The starting design is an 81-residue minibinder against a DUF6916 domain-containing protein from Alphaproteobacteria.

Target sequence: MLLLKPEDFEAWVGKQVRVATIPHAVEVTLVEVKRANYVHDLRDPFSLFFESPLGVSLIDGNYEFDCGKGGPHVIAITQLKPQGDRRVYQAVFN

Starting binder sequence: VSREELRELLSGRFPASEESLEAAAARGRAKVEEHRAEIEALLEELRRRVGDPNLIPIAQPFVERRDGKPYPQLRLGFMSQ

Here is the predicted structure of the unmutated complex.
Amino acid sequence: MLLLKPEDFEAWVGKQVRVATIPHAVEVTLVEVKRANYVHDLRDPFSLFFESPLGVSLIDGNYEFDCGKGGPHVIAITQLKPQGDRRVYQAVFN
Amino acid sequence: VSREELRELLSGRFPASEESLEAAAARGRAKVEEHRAEIEALLEELRRRVGDPNLIPIAQPFVERRDGKPYPQLRLGFMSQ
Repeated sequence: MLLLKPEDFEAWVGKQVRVATIPHAVEVTLVEVKRANYVHDLRDPFSLFFESPLGVSLIDGNYEFDCGKGGPHVIAITQLKPQGDRRVYQAVFN
Repeated sequence: VSREELRELLSGRFPASEESLEAAAARGRAKVEEHRAEIEALLEELRRRVGDPNLIPIAQPFVERRDGKPYPQLRLGFMSQ
């Protein structure tokens, strides 16, 4: 079992990432990999932030994202307050 | 600390069930593919009933956790042009 690290996602920042919806996949953008201050030496906590147009809305849950080293990965996201004309989602890795 | 709080904390903090989540995602993908034509037909019927050409119904496969166990789900959503 591979523990995911922020380095595993940095190459995808700024790129569109596919999420397999029906009938066609939707694309979101990975906009930021944000490291938190270390809370525990055994972990490297970080967040991924994704954006979508307002016309795409992913409810909170675990989705298969086509991004990150060794992907695809099943990533839990939470939809945050929209920013302007964009929906924003956060995935927290502790 | 309740048992539910501890389970929630550990579930959100440990990718140890990543294969379990991936297995659930694979089961969900297989179910979707098995019924893909029916799902698409239902979405097309919904599109006609909504009548707004700017709203495209989509089905969103995802995995929900209940009592620490993953369950594949399919949720209706919309995409706009």

Every structure and binding effect described here is a computational prediction, not a measurement.

The binder meets the target with its second helix and two strands. Backbone hydrogen bonds join binder A59 and V63, on the first strand, to target I22 and N62, and binder S80, on the second, to target G55. From the helix, V32, I39 and L43 gather around target I22, a loop residue, while R29 forms a salt bridge with target E64. Substitutions are always in the binder, and each candidate is built on and compared with the incumbent, the best design so far.

## Candidate 1

Substituting A to N at position 59 and S to E at position 80 is predicted to be deleterious. Both original residues bond to the target through their backbones, and A59 also nestles against target I22. Asparagine may crowd that spot, but the candidate cannot be placed reliably, and neither substitution is tested alone.

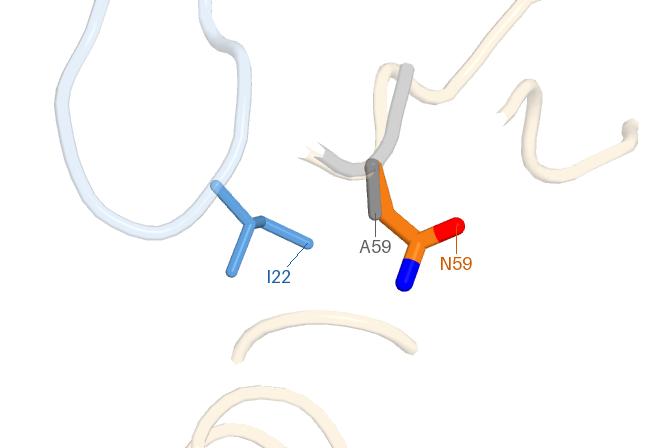
A to N at position 59 beside target I22, overlaid on the incumbent's pose, with the old side chain gray, the new one orange and target residues blue. Only one of the repeated predictions is pictured each time, with dashes for its possible hydrogen bonds; some don't hold up in repeat predictions, and the text doesn't count them.

## Candidate 2

E to R at position 22, F to I at position 62 and S to R at position 80 give a better predicted binder. On the helix, E22 only grazes target V74, whereas the longer arginine hydrogen-bonds to target H73 and the backbone of G70 and P72. Binder I62 keeps the packing against target Y63 but loses I59, and R80 retains the backbone bond to target G55. The new hydrogen bonds plausibly help, though their share is unknown. All three substitutions carry forward.

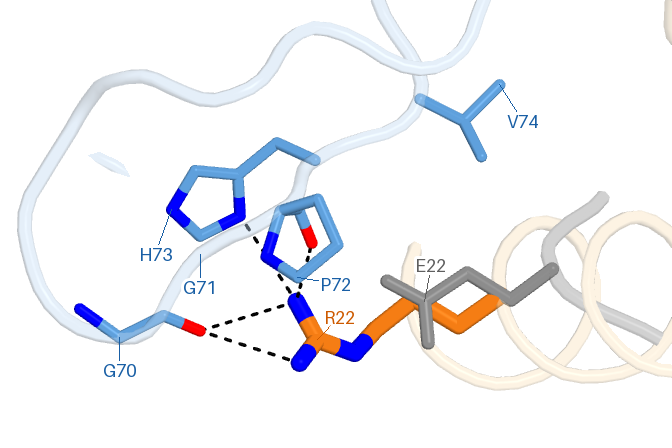
E to R at position 22, with target G70 through V74.

## Candidate 3

With L to M at position 21, V to Q at position 63 and M to H at position 79, the design is a much poorer predicted binder. In the incumbent, L21 rests on target V74, V63 pairs with target N62, and M79 lies lightly near target V56. No dependable pose emerges. Glutamine favors strands less than valine does, which could loosen the pairing.

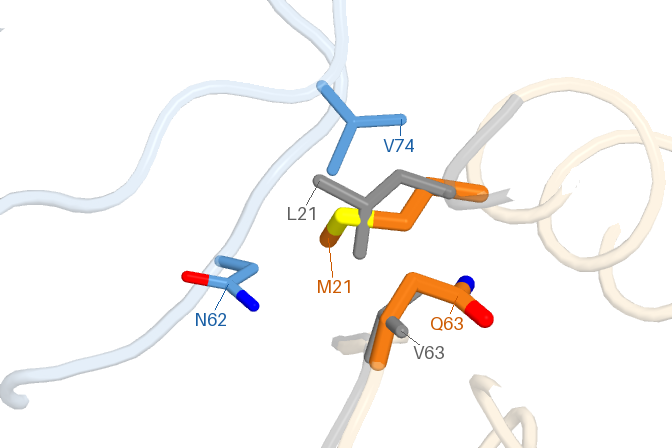
V to Q at position 63 and L to M at position 21, with target N62 and V74.

## Candidate 4

L to R at position 43 with I to W at position 58 is predicted to be strongly deleterious. Binder L43 and I58 lie against target I22 and T21, respectively. A charge beside a nonpolar side chain and a bulky ring beside the same loop could each be disruptive, but the new arrangement is too uncertain to tell.

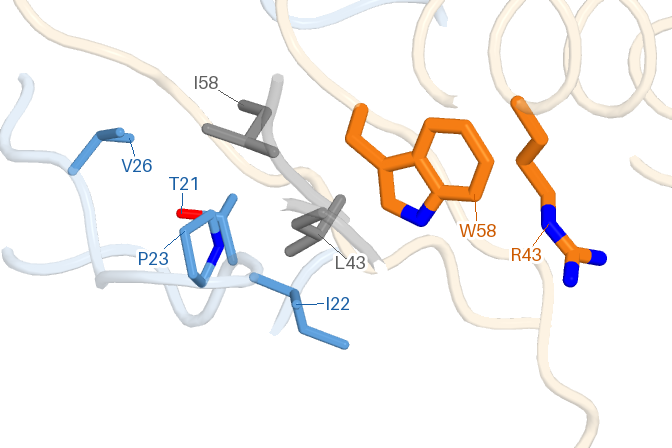
I to W at position 58 and L to R at position 43, with target T21, I22, P23 and V26.

## Candidate 5

R to N at position 36, I to K at position 58 and M to S at position 79 make a far poorer predicted binder. Of the three, only I58 has a substantial contact in the incumbent, with target T21. Lysine may suit this strand position badly, although no reliable pose is available to check.

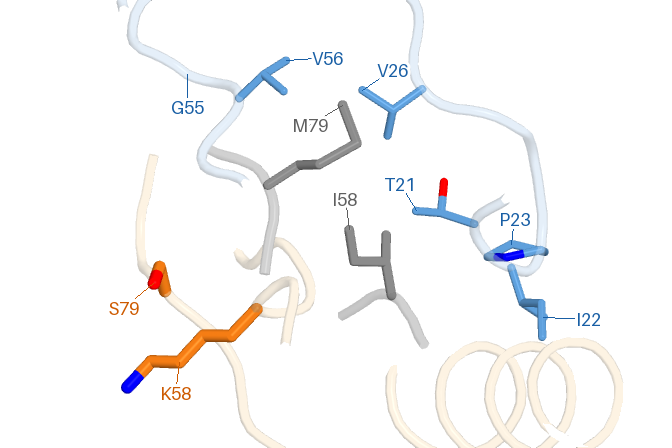
I to K at position 58 and M to S at position 79, overlaid on the incumbent's pose near target T21, V26, G55 and V56.

## Candidate 6

Combining L to I at position 21 with P to S at position 57 is predicted to be highly deleterious. Binder L21 contacts target V74, while P57 just brushes target P23. These modest contacts do not explain why the candidate finds no clear placement. Isoleucine's lower helix preference or the loss of proline's rigidity may contribute.

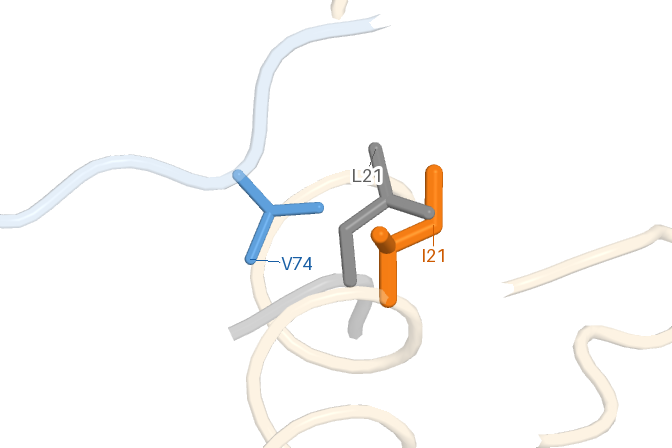
L to I at position 21, with target V74.

## Candidate 7

P to K at position 61 and V to D at position 63 yield a much poorer predicted binder. In the incumbent, P61 covers target A20, T21 and I22, and V63 bonds to the backbone of target N62. The candidate's pose is unresolved, but two charges on this closely fitted strand may be costly to bury.

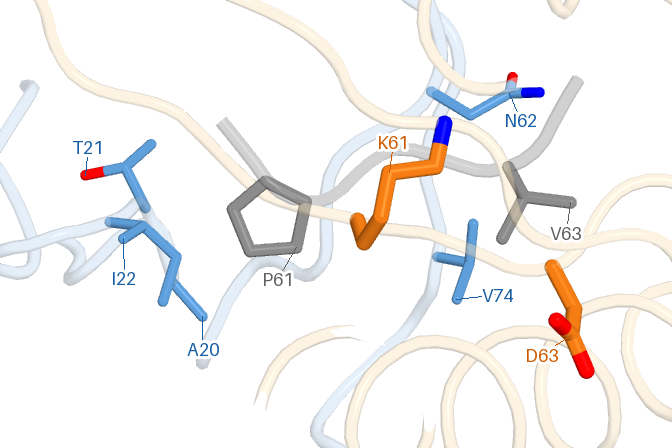
P to K at position 61 and V to D at position 63, with target A20 through I22, N62 and V74.

## Candidate 8

I to V at position 58 with R to F at position 80 is predicted to be strongly beneficial. The smaller V58 gives up packing against target T21 and only skims I22 and P23. Binder F80 keeps the backbone bond to target G55 and adds packing there, as suits a flat ring beside a residue with no side chain. The pose shifts, and binder Q60 gains contacts with target T21 and L58 and a hydrogen bond to the I59 backbone. The benefit may therefore come partly from reseating the binder. Both substitutions enter the incumbent.

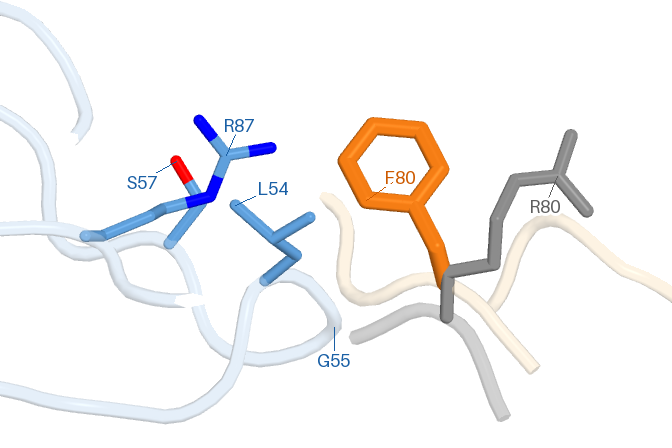
R to F at position 80, with target L54, G55, S57 and R87.

## Candidate 9

The candidate carrying L to Q at position 43, Q to E at position 60 and I to T at position 62 is a far poorer predicted binder. Before the change, L43 meets target I22, I62 meets target N62 and Y63, and Q60 hydrogen-bonds to target Y63 and the backbone of S57 and I59. Glutamate cannot donate hydrogen bonds as glutamine does, and the other substitutions remove nonpolar surface. Either effect could underlie the lack of a credible pose.

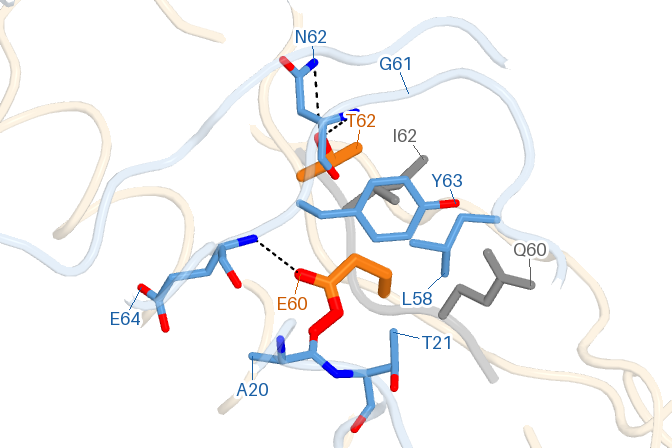
Q to E at position 60 and I to T at position 62, with target residues including T21, L58, N62 and Y63.

## Candidate 10

L to F at position 74 plus F to T at position 80 is predicted to be severely deleterious. Threonine removes the ring lying against target G55, while phenylalanine enlarges a second-strand residue that scarcely reaches target I22. The complex cannot be modelled with confidence, so the cause stays open.

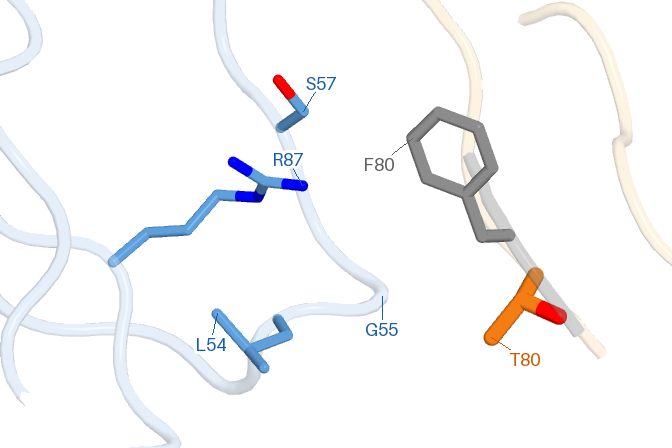
F to T at position 80, overlaid on the incumbent's pose near target L54, G55, S57 and R87.

## Candidate 11

R to Q at position 22 and V to I at position 63 produce a much poorer predicted binder. Q22 loses the arginine's hydrogen bonds to target G70, P72 and H73, and binder E18 also lets go of H73. I63 preserves the backbone pairing but packs against target N62 instead of V74. The lost bonds are a possible cause, as is the extra bulk at position 63.

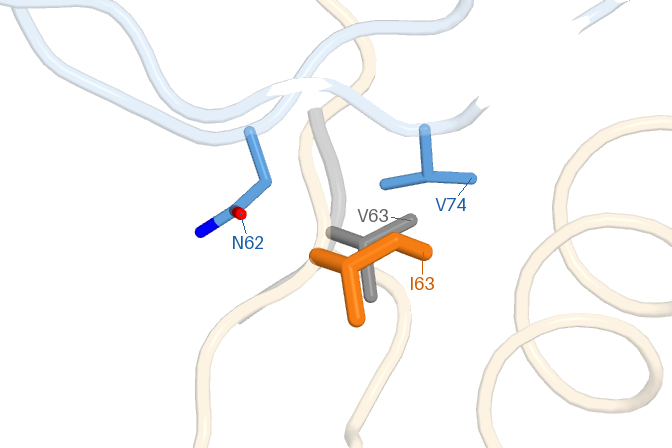
V to I at position 63, with target N62 and V74.

## Candidate 12

Q to L at position 60 with P to A at position 70 is predicted to be highly beneficial. Leucine forfeits glutamine's hydrogen bonds but stays against target T21 and I59. New packing appears between binder P61 and target T21, binder I62 and target I59, and binder F80 and target S57. This suggests that a nonpolar side chain suits the patch, perhaps because it sheds water more easily. Position 70 has no lasting target contact before or after, though it could act through the binder's fold. Both substitutions are kept.

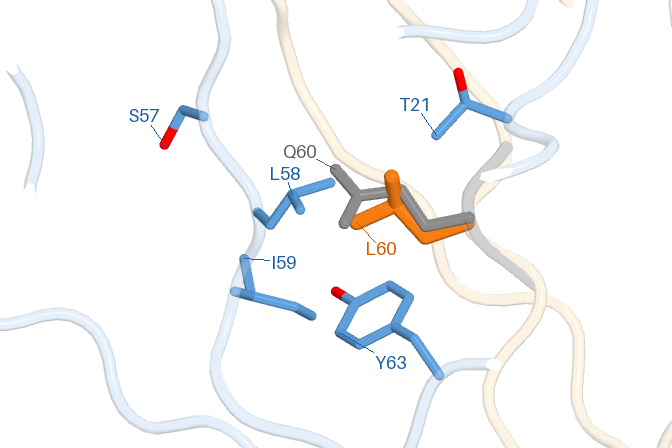
Q to L at position 60, with target T21, S57, L58, I59 and Y63.

## Candidate 13

R to K at position 22 and V to I at position 32 are together predicted to be neutral. In this incumbent R22 only grazes target P72 and V74, so its earlier hydrogen bonds appear dispensable by now. Lysine reaches the backbone of target G70, and I32 meets target I22 as valine does. The incumbent stays.

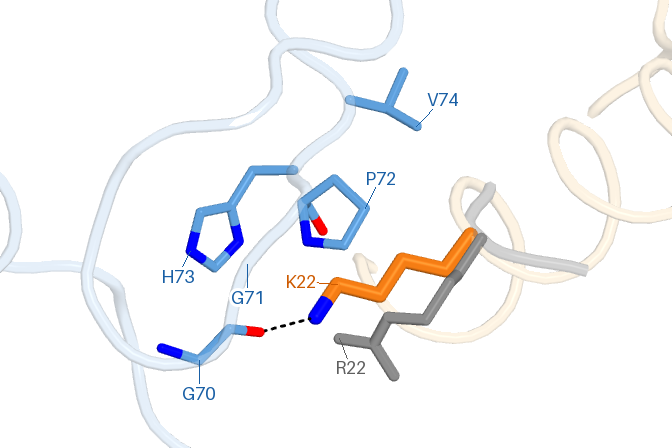
R to K at position 22, with target G70 through V74.

## Candidate 14

G to L at position 12 with I to Q at position 62 leaves predicted binding about the same. Loop position 12 loses a faint contact with target L3. Q62 gives up target I59 but lies along G61, N62 and Y63, hydrogen-bonding to Y63 and the D60 backbone. Polar contacts may offset the lost packing. Neither substitution is retained.

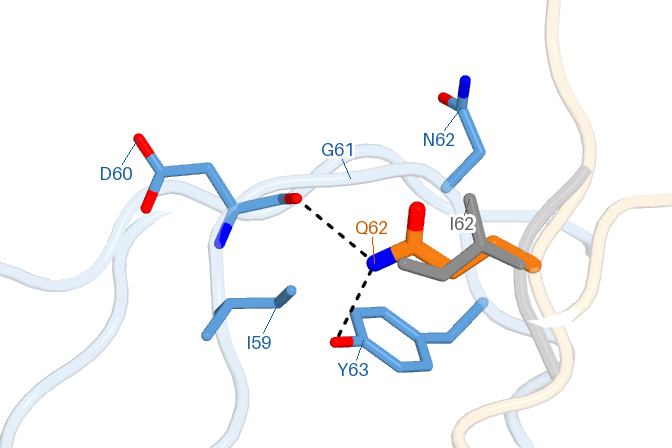
I to Q at position 62, with target I59 through Y63.

## Candidate 15

L to Y at position 43 and L to W at position 74 give a far poorer predicted binder. Both leucines lie near target I22, L43 closely and L74 marginally. Two large aromatics may overfill that space, though there is no trustworthy pose to confirm it.

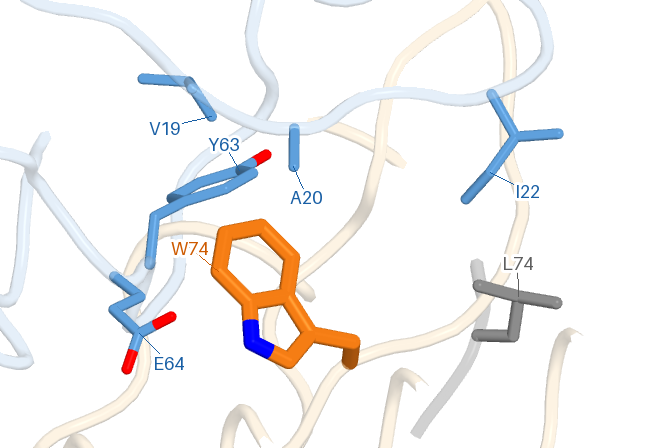
L to W at position 74, overlaid on the incumbent's pose near target V19, A20, I22, Y63 and E64.

## Candidate 16

The combination of K to F at position 31, I to N at position 62 and F to S at position 80 is predicted to be neutral. Position 31 stays off the interface. Binder N62 trades packing against target I59 and Y63 for a hydrogen bond to the backbone of target N62. S80 loses contact with target S57 but keeps the backbone bond to G55. Binder R65 and R75 gain contacts with target N62 and D60, respectively, which may compensate. The incumbent is unchanged.

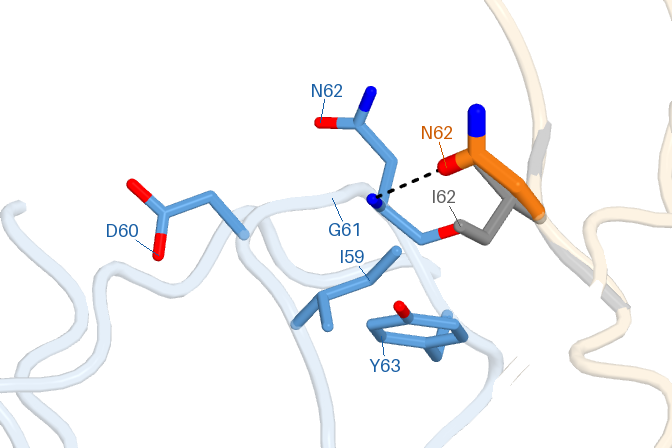
I to N at position 62, with target I59 through Y63.

## Candidate 17

E to D at position 8, R to K at position 36 and L to A at position 74 are predicted to be strongly deleterious as a set. In the incumbent, E8 has no stable target contact, R36 hydrogen-bonds to the backbone of target P23, and L74 skims target I22. The candidate's placement is uncertain. Lysine may miss the bond, or alanine may leave a cavity in the binder.

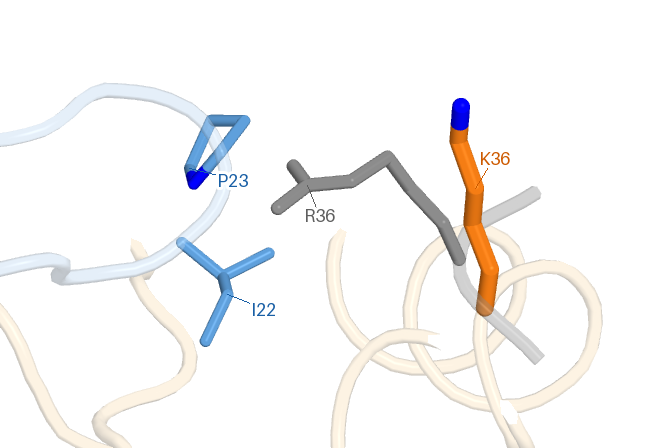
R to K at position 36, overlaid on the incumbent's pose near target I22 and P23.

## The final design

Candidate 12 is the best overall, a far better predicted binder than the start, with a confidently modelled interface. It differs from the start in having R22, V58, L60, I62, A70 and F80.

Final binder sequence: VSREELRELLSGRFPASEESLRAAAARGRAKVEEHRAEIEALLEELRRRVGDPNLIPVALPIVERRDGKAYPQLRLGFMFQ

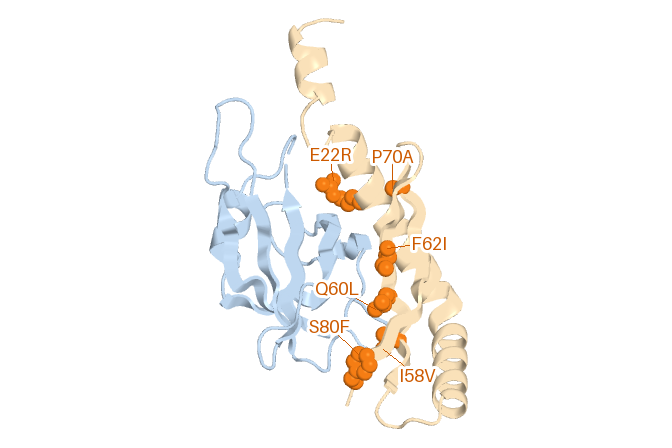
The final complex, with the target pale blue, the binder pale orange and the side chains that differ from the start as orange spheres.

## What this target wants

The predictions favor backbone hydrogen bonds from binder positions 59, 63 and 80 to target I22, N62 and G55, surrounded by compact nonpolar side chains. Binder V32, L43 and a small A59 enclose target I22. Binder L60, P61 and I62 cover target A20, T21, I59 and Y63, while binder L21 and V63 meet target V74. Polar contacts complete the interface, linking binder E18, R29 and R36 to target H73, E64 and the P23 backbone.

Some positions appear flexible: 22 accepts arginine or lysine, 32 valine or isoleucine, and 62 isoleucine or a hydrogen-bonding amide. Phenylalanine adds packing at 80, but serine is tolerated in one combination.

The predictions disfavor candidates with new charges in the first strand, polar or aromatic residues at 43, a much larger or smaller residue at 74, or replacements for L21 and V63. Because every candidate combines substitutions, these preferences for single positions remain inferences.